Side-chain changes in a nanobody designed against ribosomal protein uS17

The binder described here covers a patch of strands and an adjoining loop on small ribosomal subunit protein uS17. The strands present valine and isoleucine side chains alongside arginines, aspartates and a serine, while the loop offers a lysine, a threonine and accessible backbone. The binder is a nanobody (VHH). None of its variants has been made or assayed, so every structure and every effect on binding is a prediction.

Target sequence: MPRRVLQGVVVSDKGDKTVVVRIDRTYLHPLLQKTLRRSKKYHAHDESNGAKTGDIVQIRECPPKSKLKRWEVVSA

Starting nanobody: QVQLQESGGGLVQAGGSLRLSCAASGSISRILRRGWYRQAPGKQRELLASITISGRLKYADSVKDRFTISRDNAKNTVYLQINSLKPEDTAVYYCNSLVLDKDEDLAYYWGQGTQVTVSS

Modelled complex:
Amino acid sequence: MPRRVLQGVVVSDKGDKTVVVRIDRTYLHPLLQKTLRRSKKYHAHDESNGAKTGDIVQIRECPPKSKLKRWEVVSA
Amino acid sequence: QVQLQESGGGLVQAGGSLRLSCAASGSISRILRRGWYRQAPGKQRELLASITISGRLKYADSVKDRFTISRDNAKNTVYLQINSLKPEDTAVYYCNSLVLDKDEDLAYYWGQGTQVTVSS
């Protein structure tokens, strides 16, 4: 089963090996028949500390052996 | 809520230089990315240069030795120095910014564009 990959913007890089990534999604609301936007923040592991605030990054769901985070940065 | 105001375009002879400016105003909490694009008639808009809040720079290969992006955070202004201009640089130049406003809405904003015309 492929793990989900999401794309978003880094909004915080203050944590050691951790970034906060904001991911926006748009969808058509079936009852309202209009485009809606939903955003969510994810804490993602960044082993190299390479991602910085303002970067567009991809994050991937971590397998269970990630102790503190369910997401990791896969490209910066 | 957020406005981008461009200046510095105009007519210049080949080999000349211009400095483009883009000032951001309005209900701004943080500006995460700033960029310069251009669009010539009949072509797609292309990214020329960008700078992130952390200071990371990116340039298109076609301009990296002639164009320089810089910023003045105190004035919420980003600049593009465009040197050694060629007629093929003729285009409308746009700035954009990825802005987190004070209502926590994250969106790209675009300026209206400024014409740069390079004569031979």

Numbering runs sequentially along each chain and follows no antibody scheme. Target residues are always marked as such, and all others belong to the nanobody. Each variant is built on the best design so far and compared with it.

In the starting model, R33 of CDR1 hydrogen-bonds to the backbone of target G54 and rests against target G54 and I56. In CDR2, T52, I53 and S54 lie against target G54, T53 and K52, respectively, while R56 forms a salt bridge with target D55 and a hydrogen bond to the backbone of target G50. In CDR3, L98 meets target V9, E104 makes a backbone hydrogen bond to target R22, and L106 lies on that arginine and makes a backbone hydrogen bond to target R37.

L106W, in CDR3, is predicted to be harmful. The leucine sits against target R22, but with tryptophan in its place the nanobody cannot be positioned reliably on the target. The indole ring may be too bulky for this spot on the strands. Leucine is retained.

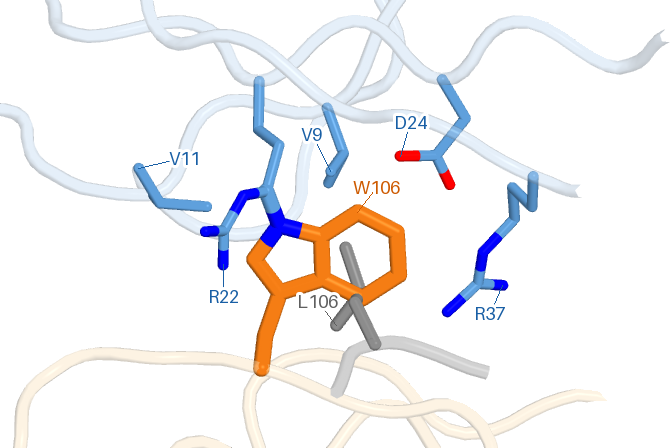
L106W near target V9, V11, R22, D24 and R37, with the old side chain in gray, the new one in orange and target residues in blue. Dashes in these pictures mark polar contacts in a single prediction; the discussion ignores those that don't recur across predictions.

The variant I53L/Y108L, which alters CDR2 and CDR3, scores below the starting design. Beforehand, I53 rests on target T53 and Y108 only grazes target I56; afterwards there is no dependable model of the complex. Either the altered branching at 53 or the loss of the phenol ring at 108 could be responsible, and neither mutation is kept.

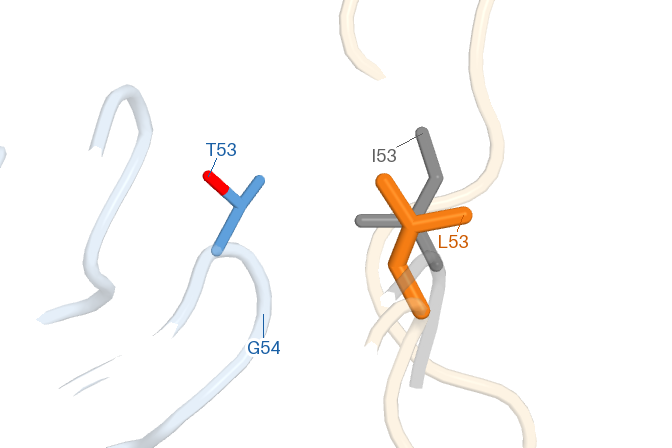
I53L beside target T53 and G54.

S54T, in CDR2, is predicted to be harmless, though it brings no gain. Threonine lies against target K52 just as serine does, which suggests that the extra methyl group has room but nothing useful to do. The design keeps serine.

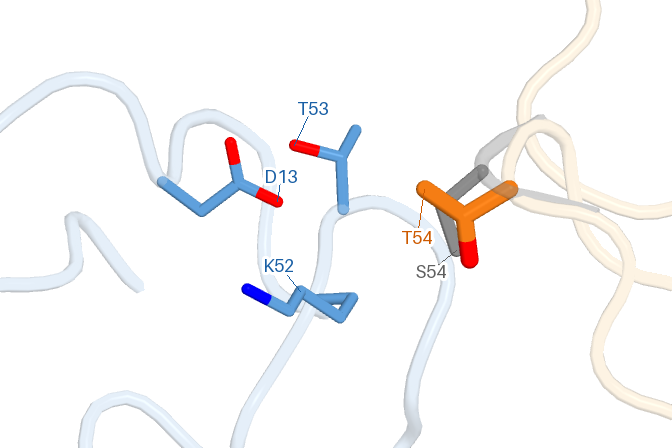
S54T with target D13, K52 and T53.

Together, the mutations R30I/T52Y are expected to reduce affinity greatly. R30, in CDR1, has only glancing contact with target V11 and T53, whereas T52 sits directly on target G54. The variant has no trustworthy binding position and is discarded. Contact with a glycine means a close approach to the target's main chain, where a tyrosine ring may not fit, although a contribution from R30I cannot be excluded.

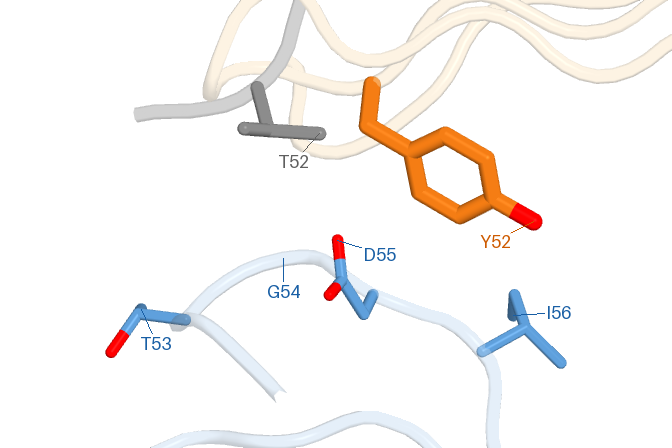
T52Y and target residues T53, G54, D55 and I56.

L32F/T52R is predicted to be harmful. L32, in CDR1, brushes target V10, V11, T53 and G54, next to where T52 meets the target. Both replacements are larger, and arginine also adds a positive charge. Crowding is a plausible cause, but the modelled complex is too uncertain to show it or to separate the two mutations. The starting design stands.

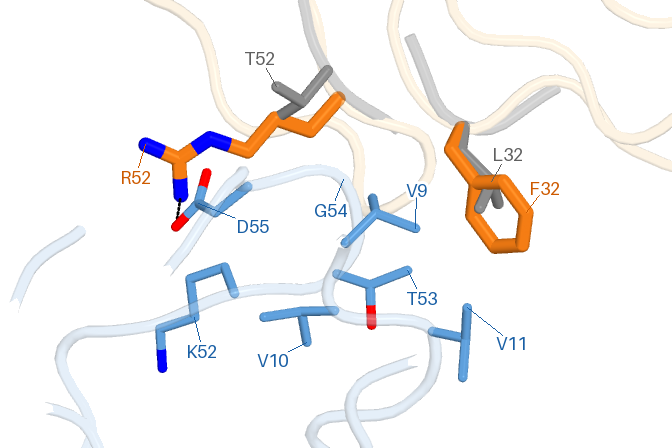
L32F/T52R among target V9, V10, V11, K52, T53, G54 and D55.

The pair L32S/R56D scores far below the starting design. It removes the leucine's light nonpolar contacts together with the arginine that links target D55 and the backbone of target G50, and no convincing arrangement replaces them. An aspartate at 56 would bring a negative charge toward target D55, possibly turning attraction into repulsion. Serine at 32 may add to the damage, and both are dropped.

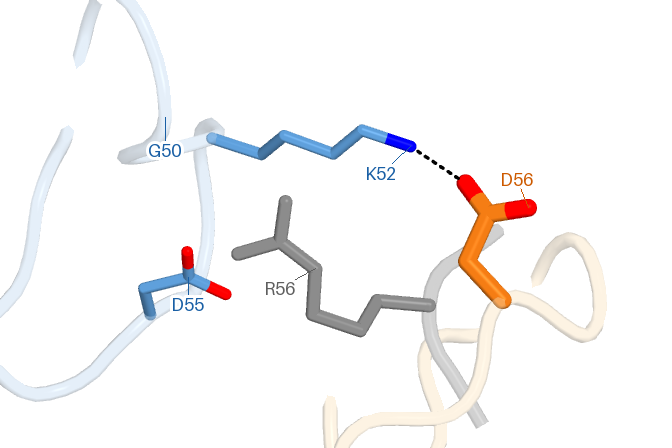
R56D with target G50, K52 and D55.

On its own, T52Q is expected to reduce affinity. Threonine fits against target G54, while the glutamine variant does not settle into a well-defined complex. This isolates position 52 as sensitive. Taken with the tyrosine and arginine variants, it suggests that the space beside the target backbone suits a short side chain, and threonine stays.

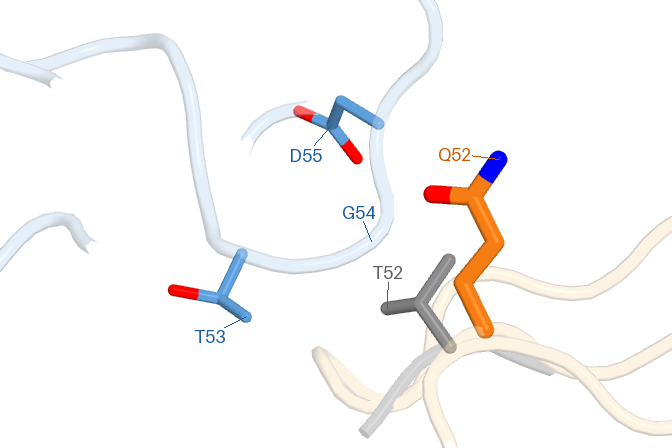
T52Q next to target T53, G54 and D55.

I28T/I53V is predicted to be helpful and becomes the best design so far. Position 28, in CDR1, has no lasting contact with the target as either residue, and V53 rests on target T53 as isoleucine did. The new contacts appear in CDR3, where L100 meets target V11, D105 hydrogen-bonds to target S39, and Y108 hydrogen-bonds to target D24. The smaller valine, still beta-branched, might let the nanobody seat differently, or threonine might alter the shape of CDR1. The local contacts do not decide between these explanations, and both mutations are carried forward.

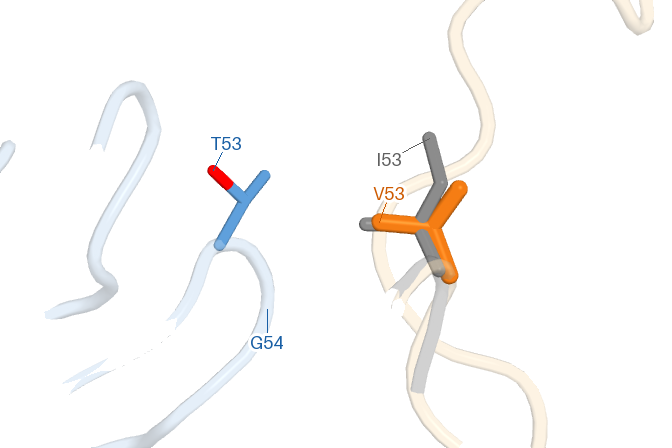
I53V beside target T53 and G54.

On this background, T52N/R56N is predicted to be very harmful. T52 had been resting on target G54, and R56 had been lying along target K52 and D55 while keeping its salt bridge and its bond to the target backbone. With the two asparagines, the placement of the nanobody becomes uncertain. Asparagine lacks the reach and charge of arginine and is somewhat larger than threonine, so either site could contribute. Neither change is adopted.

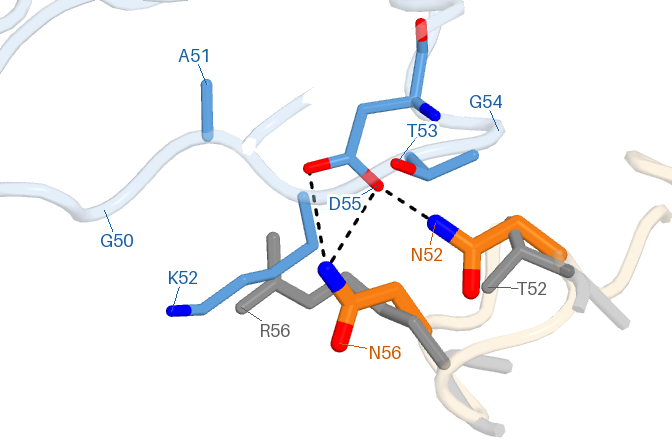
T52N/R56N along the target stretch from G50 to D55.

The charge reversal K102E, in CDR3, scores about level with the best design so far. Neither lysine nor glutamate touches the target consistently, which probably explains why the sign of the charge matters so little here. Lysine remains.

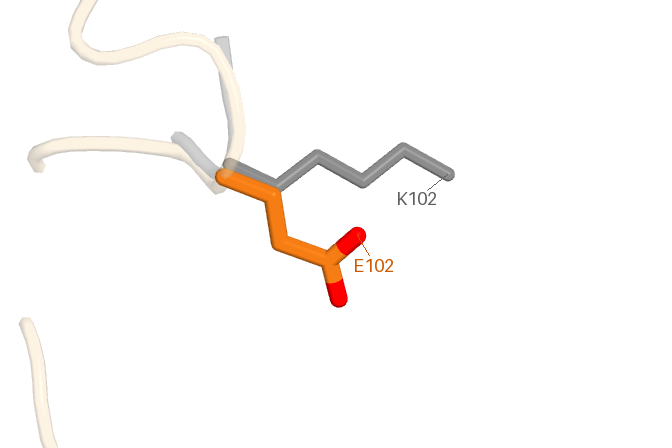
K102E, with no target residue near enough to be drawn.

A large reduction in affinity is expected for R56N/E104Y. The variant gives up the arginine that engages target G50, K52 and D55, changes the CDR3 residue that makes a backbone hydrogen bond to target R22, and yields no reliable complex. A backbone bond can in principle survive a side-chain change, and every variant lacking R56 fares very poorly, so suspicion falls on the loss of arginine. That remains an inference, since R56 is never mutated alone. The variant is set aside.

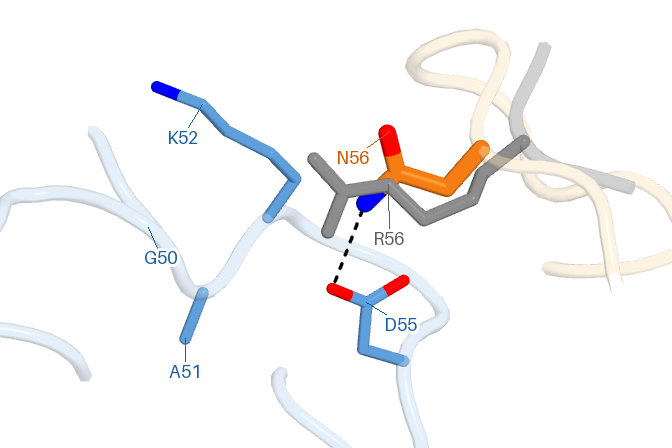
R56N with target G50, A51, K52 and D55.

Y108H, in CDR3, is predicted to be harmless. Tyrosine hydrogen-bonds to target D24 and leans on target R37, whereas the smaller histidine makes no persistent contact. The contacts do not explain why this costs so little, unless those interactions contribute only modestly in this design. With nothing gained, tyrosine is kept.

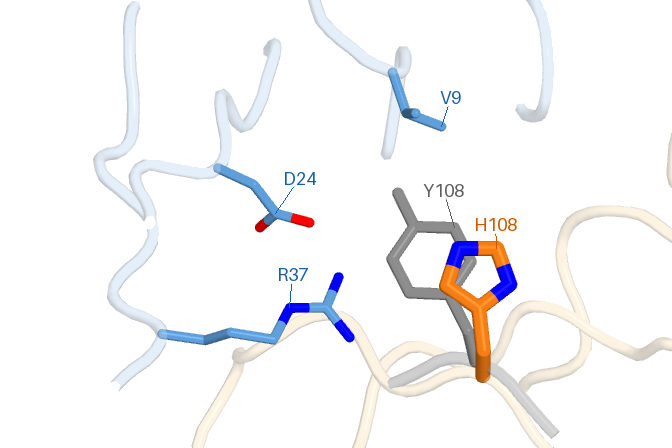
Y108H near target V9, D24 and R37.

The single mutation R33Y, in CDR1, scores far below the best design so far. Arginine hydrogen-bonds to the backbone of target G54 and lies against target I56, and the tyrosine variant has no credible docked arrangement. A flexible chain ending in hydrogen-bond donors can serve both a nonpolar neighbor and a backbone carbonyl, a geometry that a rigid ring probably cannot reproduce. R33 is retained.

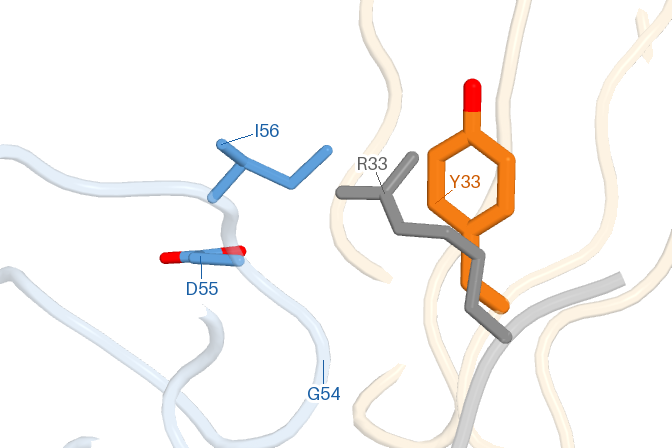
R33Y with target G54, D55 and I56.

S54G/D105E is expected to reduce affinity. In the best design so far, S54 only skims target K52 and T53, and glycine loses even that. D105 hydrogen-bonds to both the side chain and the backbone of target S39, while the longer glutamate keeps only the side-chain bond. The bond from Y108 to target D24 also disappears. An extra methylene may push CDR3 out of position, though glycine could also loosen CDR2. Neither mutation is taken up.

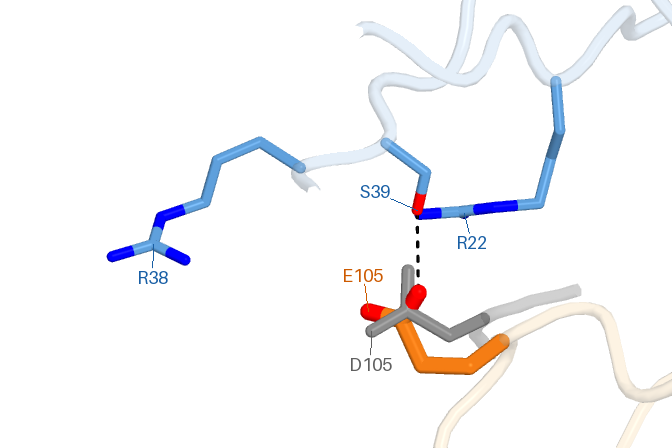
D105E alongside target R22, R38 and S39.

L106S is predicted to be strongly harmful. Leucine at this stage lies across target V9, R22 and S39, and without it the complex cannot be modelled with confidence. Serine is presumably too small and polar to cover the valine and the aliphatic stem of the arginine. Since tryptophan is also unfavorable, the site appears to prefer a medium-sized aliphatic side chain, and leucine stays.

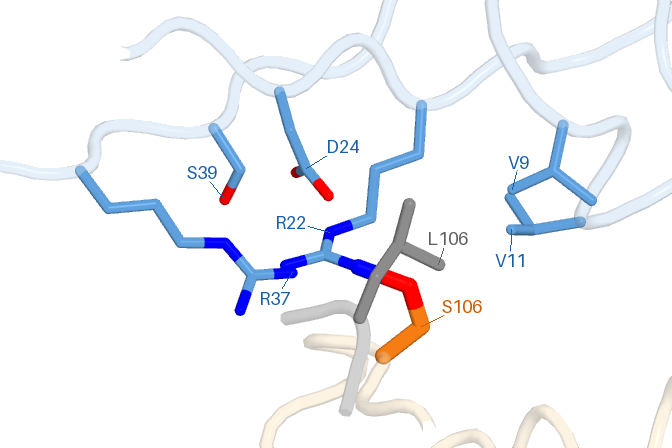
L106S among target V9, V11, R22, D24, R37 and S39.

L98I, in CDR3, is expected to enhance affinity greatly, and it joins I28T/I53V in the best design so far. Its own contact becomes lighter, since leucine rests on target V9 and isoleucine only grazes it. Elsewhere, D105 gains a salt bridge with target R37, and Y108 settles against target D24. The direct contact therefore does not account for the gain. Branching nearer the backbone may instead favor a CDR3 shape that presents other residues better to the strands.

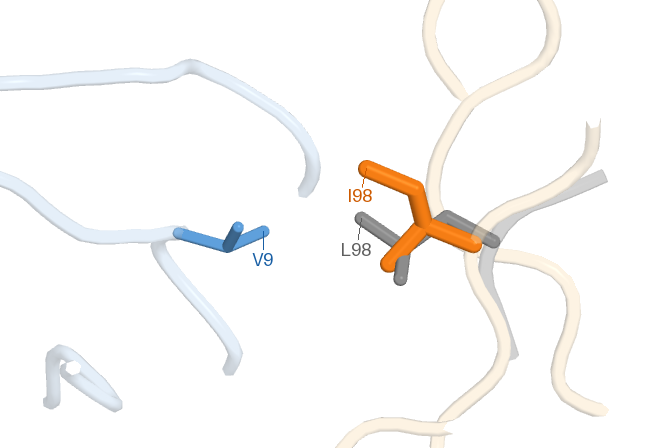
L98I next to target V9.

The CDR3 variant E104N/Y108D scores far below this new design and is rejected. N104 preserves the backbone hydrogen bond to target R22. D108 trades the tyrosine's contacts with target D24 and R37 for a salt bridge to that arginine, while D105 loses its own salt bridge and L106 its backbone hydrogen bond, both with target R37. The new aspartate may compete for the arginine and sit poorly near target D24, although E104N could share the blame. A new salt bridge can thus accompany a poorer interface overall.

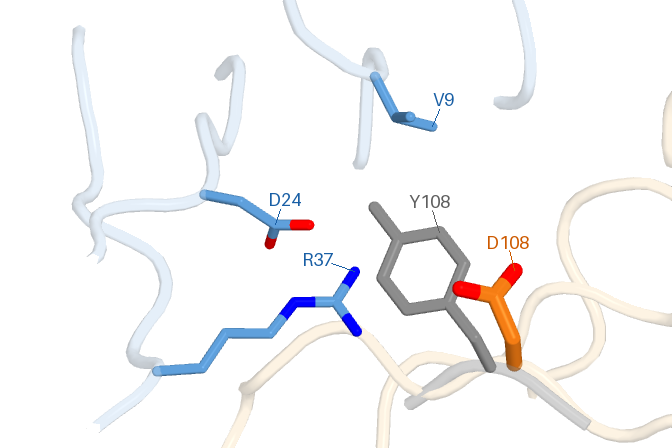
Y108D with target V9, D24 and R37.

L32I/L100F is predicted to be harmful. Both positions actually gain contact: I32 rests on target T53 and G54, which leucine merely brushed along with the nearby valines, and F100 reaches target R22 in addition to target V11. R33 also closes on target G54. However, the salt bridge of D105 moves from target R37 to target R22, its contact with target R38 is lost, and E104 no longer makes its backbone bond to target R22. The larger ring may disturb the polar network of CDR3, but the two mutations are not separated, and neither is kept.

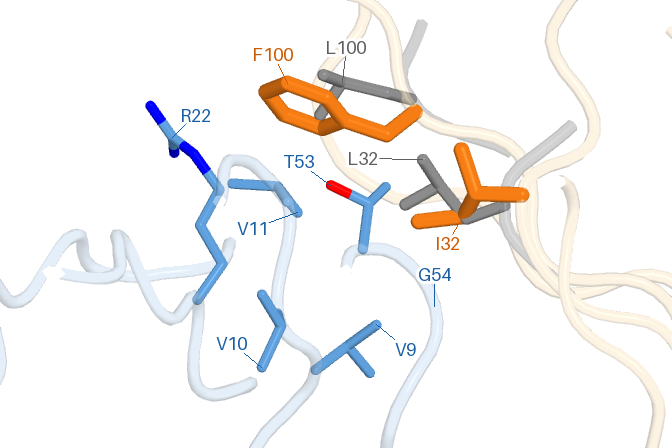
L32I/L100F with target V9, V10, V11, R22, T53 and G54.

L32Q is expected to reduce affinity sharply. Leucine lightly touches target V9, V10, V11, T53 and G54, and the glutamine variant has no well-supported binding position. A polar amide is probably costly to bury beside these valines, or leucine may help to shape CDR1. Light contact evidently need not mean that a residue is dispensable, and L32 is retained.

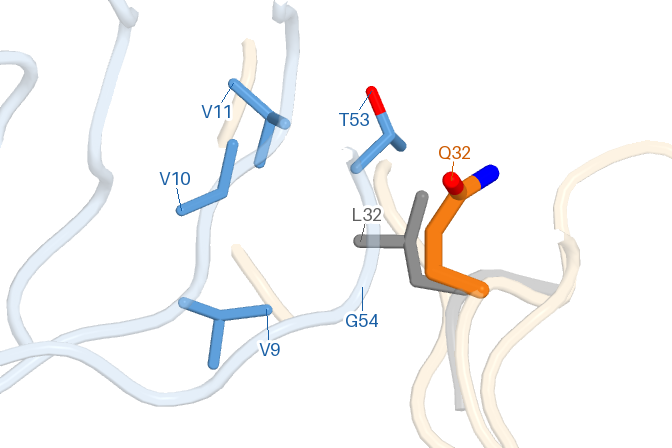
L32Q laid onto the earlier design's pose, with target V9, V10, V11, T53 and G54.

The best design overall is I28T/I53V/L98I. It scores far above the starting nanobody, and its interface is predicted with moderate confidence.

Final nanobody: QVQLQESGGGLVQAGGSLRLSCAASGSTSRILRRGWYRQAPGKQRELLASITVSGRLKYADSVKDRFTISRDNAKNTVYLQINSLKPEDTAVYYCNSIVLDKDEDLAYYWGQGTQVTVSS

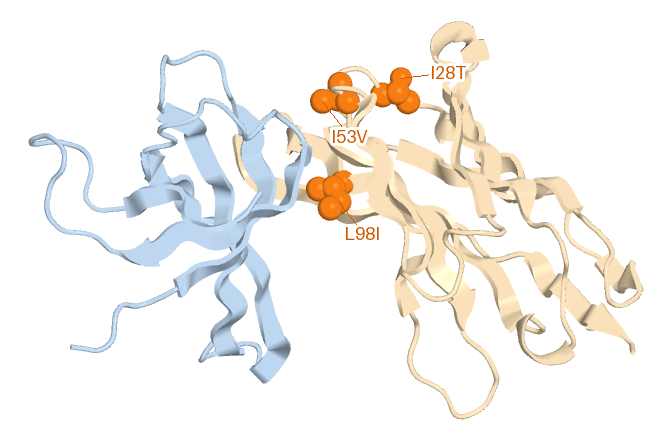
The whole final complex, with the target in pale blue, the nanobody in pale orange and the side chains that differ from the start as orange spheres.

The predictions favor a binder that holds the target segment from G50 to I56 with CDR1 and CDR2 while laying CDR3 along the neighboring strands. On the first side, they favor arginine at 33 to reach the backbone of target G54 and, on the evidence of paired mutations, arginine at 56 to pair with target D55. Compact residues suit the close approach to this segment, with threonine at 52 and valine at 53, the latter assessed only together with threonine at 28. Near the target valines, the preference is for medium-sized aliphatic side chains: leucine at 32 and 106, isoleucine at 98 and, less certainly, leucine at 100. The favored CDR3 also keeps the backbone bonds of E104 and L106, with aspartate at 105 engaging target R37 and S39. Threonine at 54, glutamate at 102 and histidine at 108 are tolerated without benefit. The predictions argue against larger residues at 52, polar ones at 32 or 106, tryptophan at 106, replacement of either interface arginine, and changes that add a local contact while disrupting the bonds between CDR3 and target R22, R37 and S39.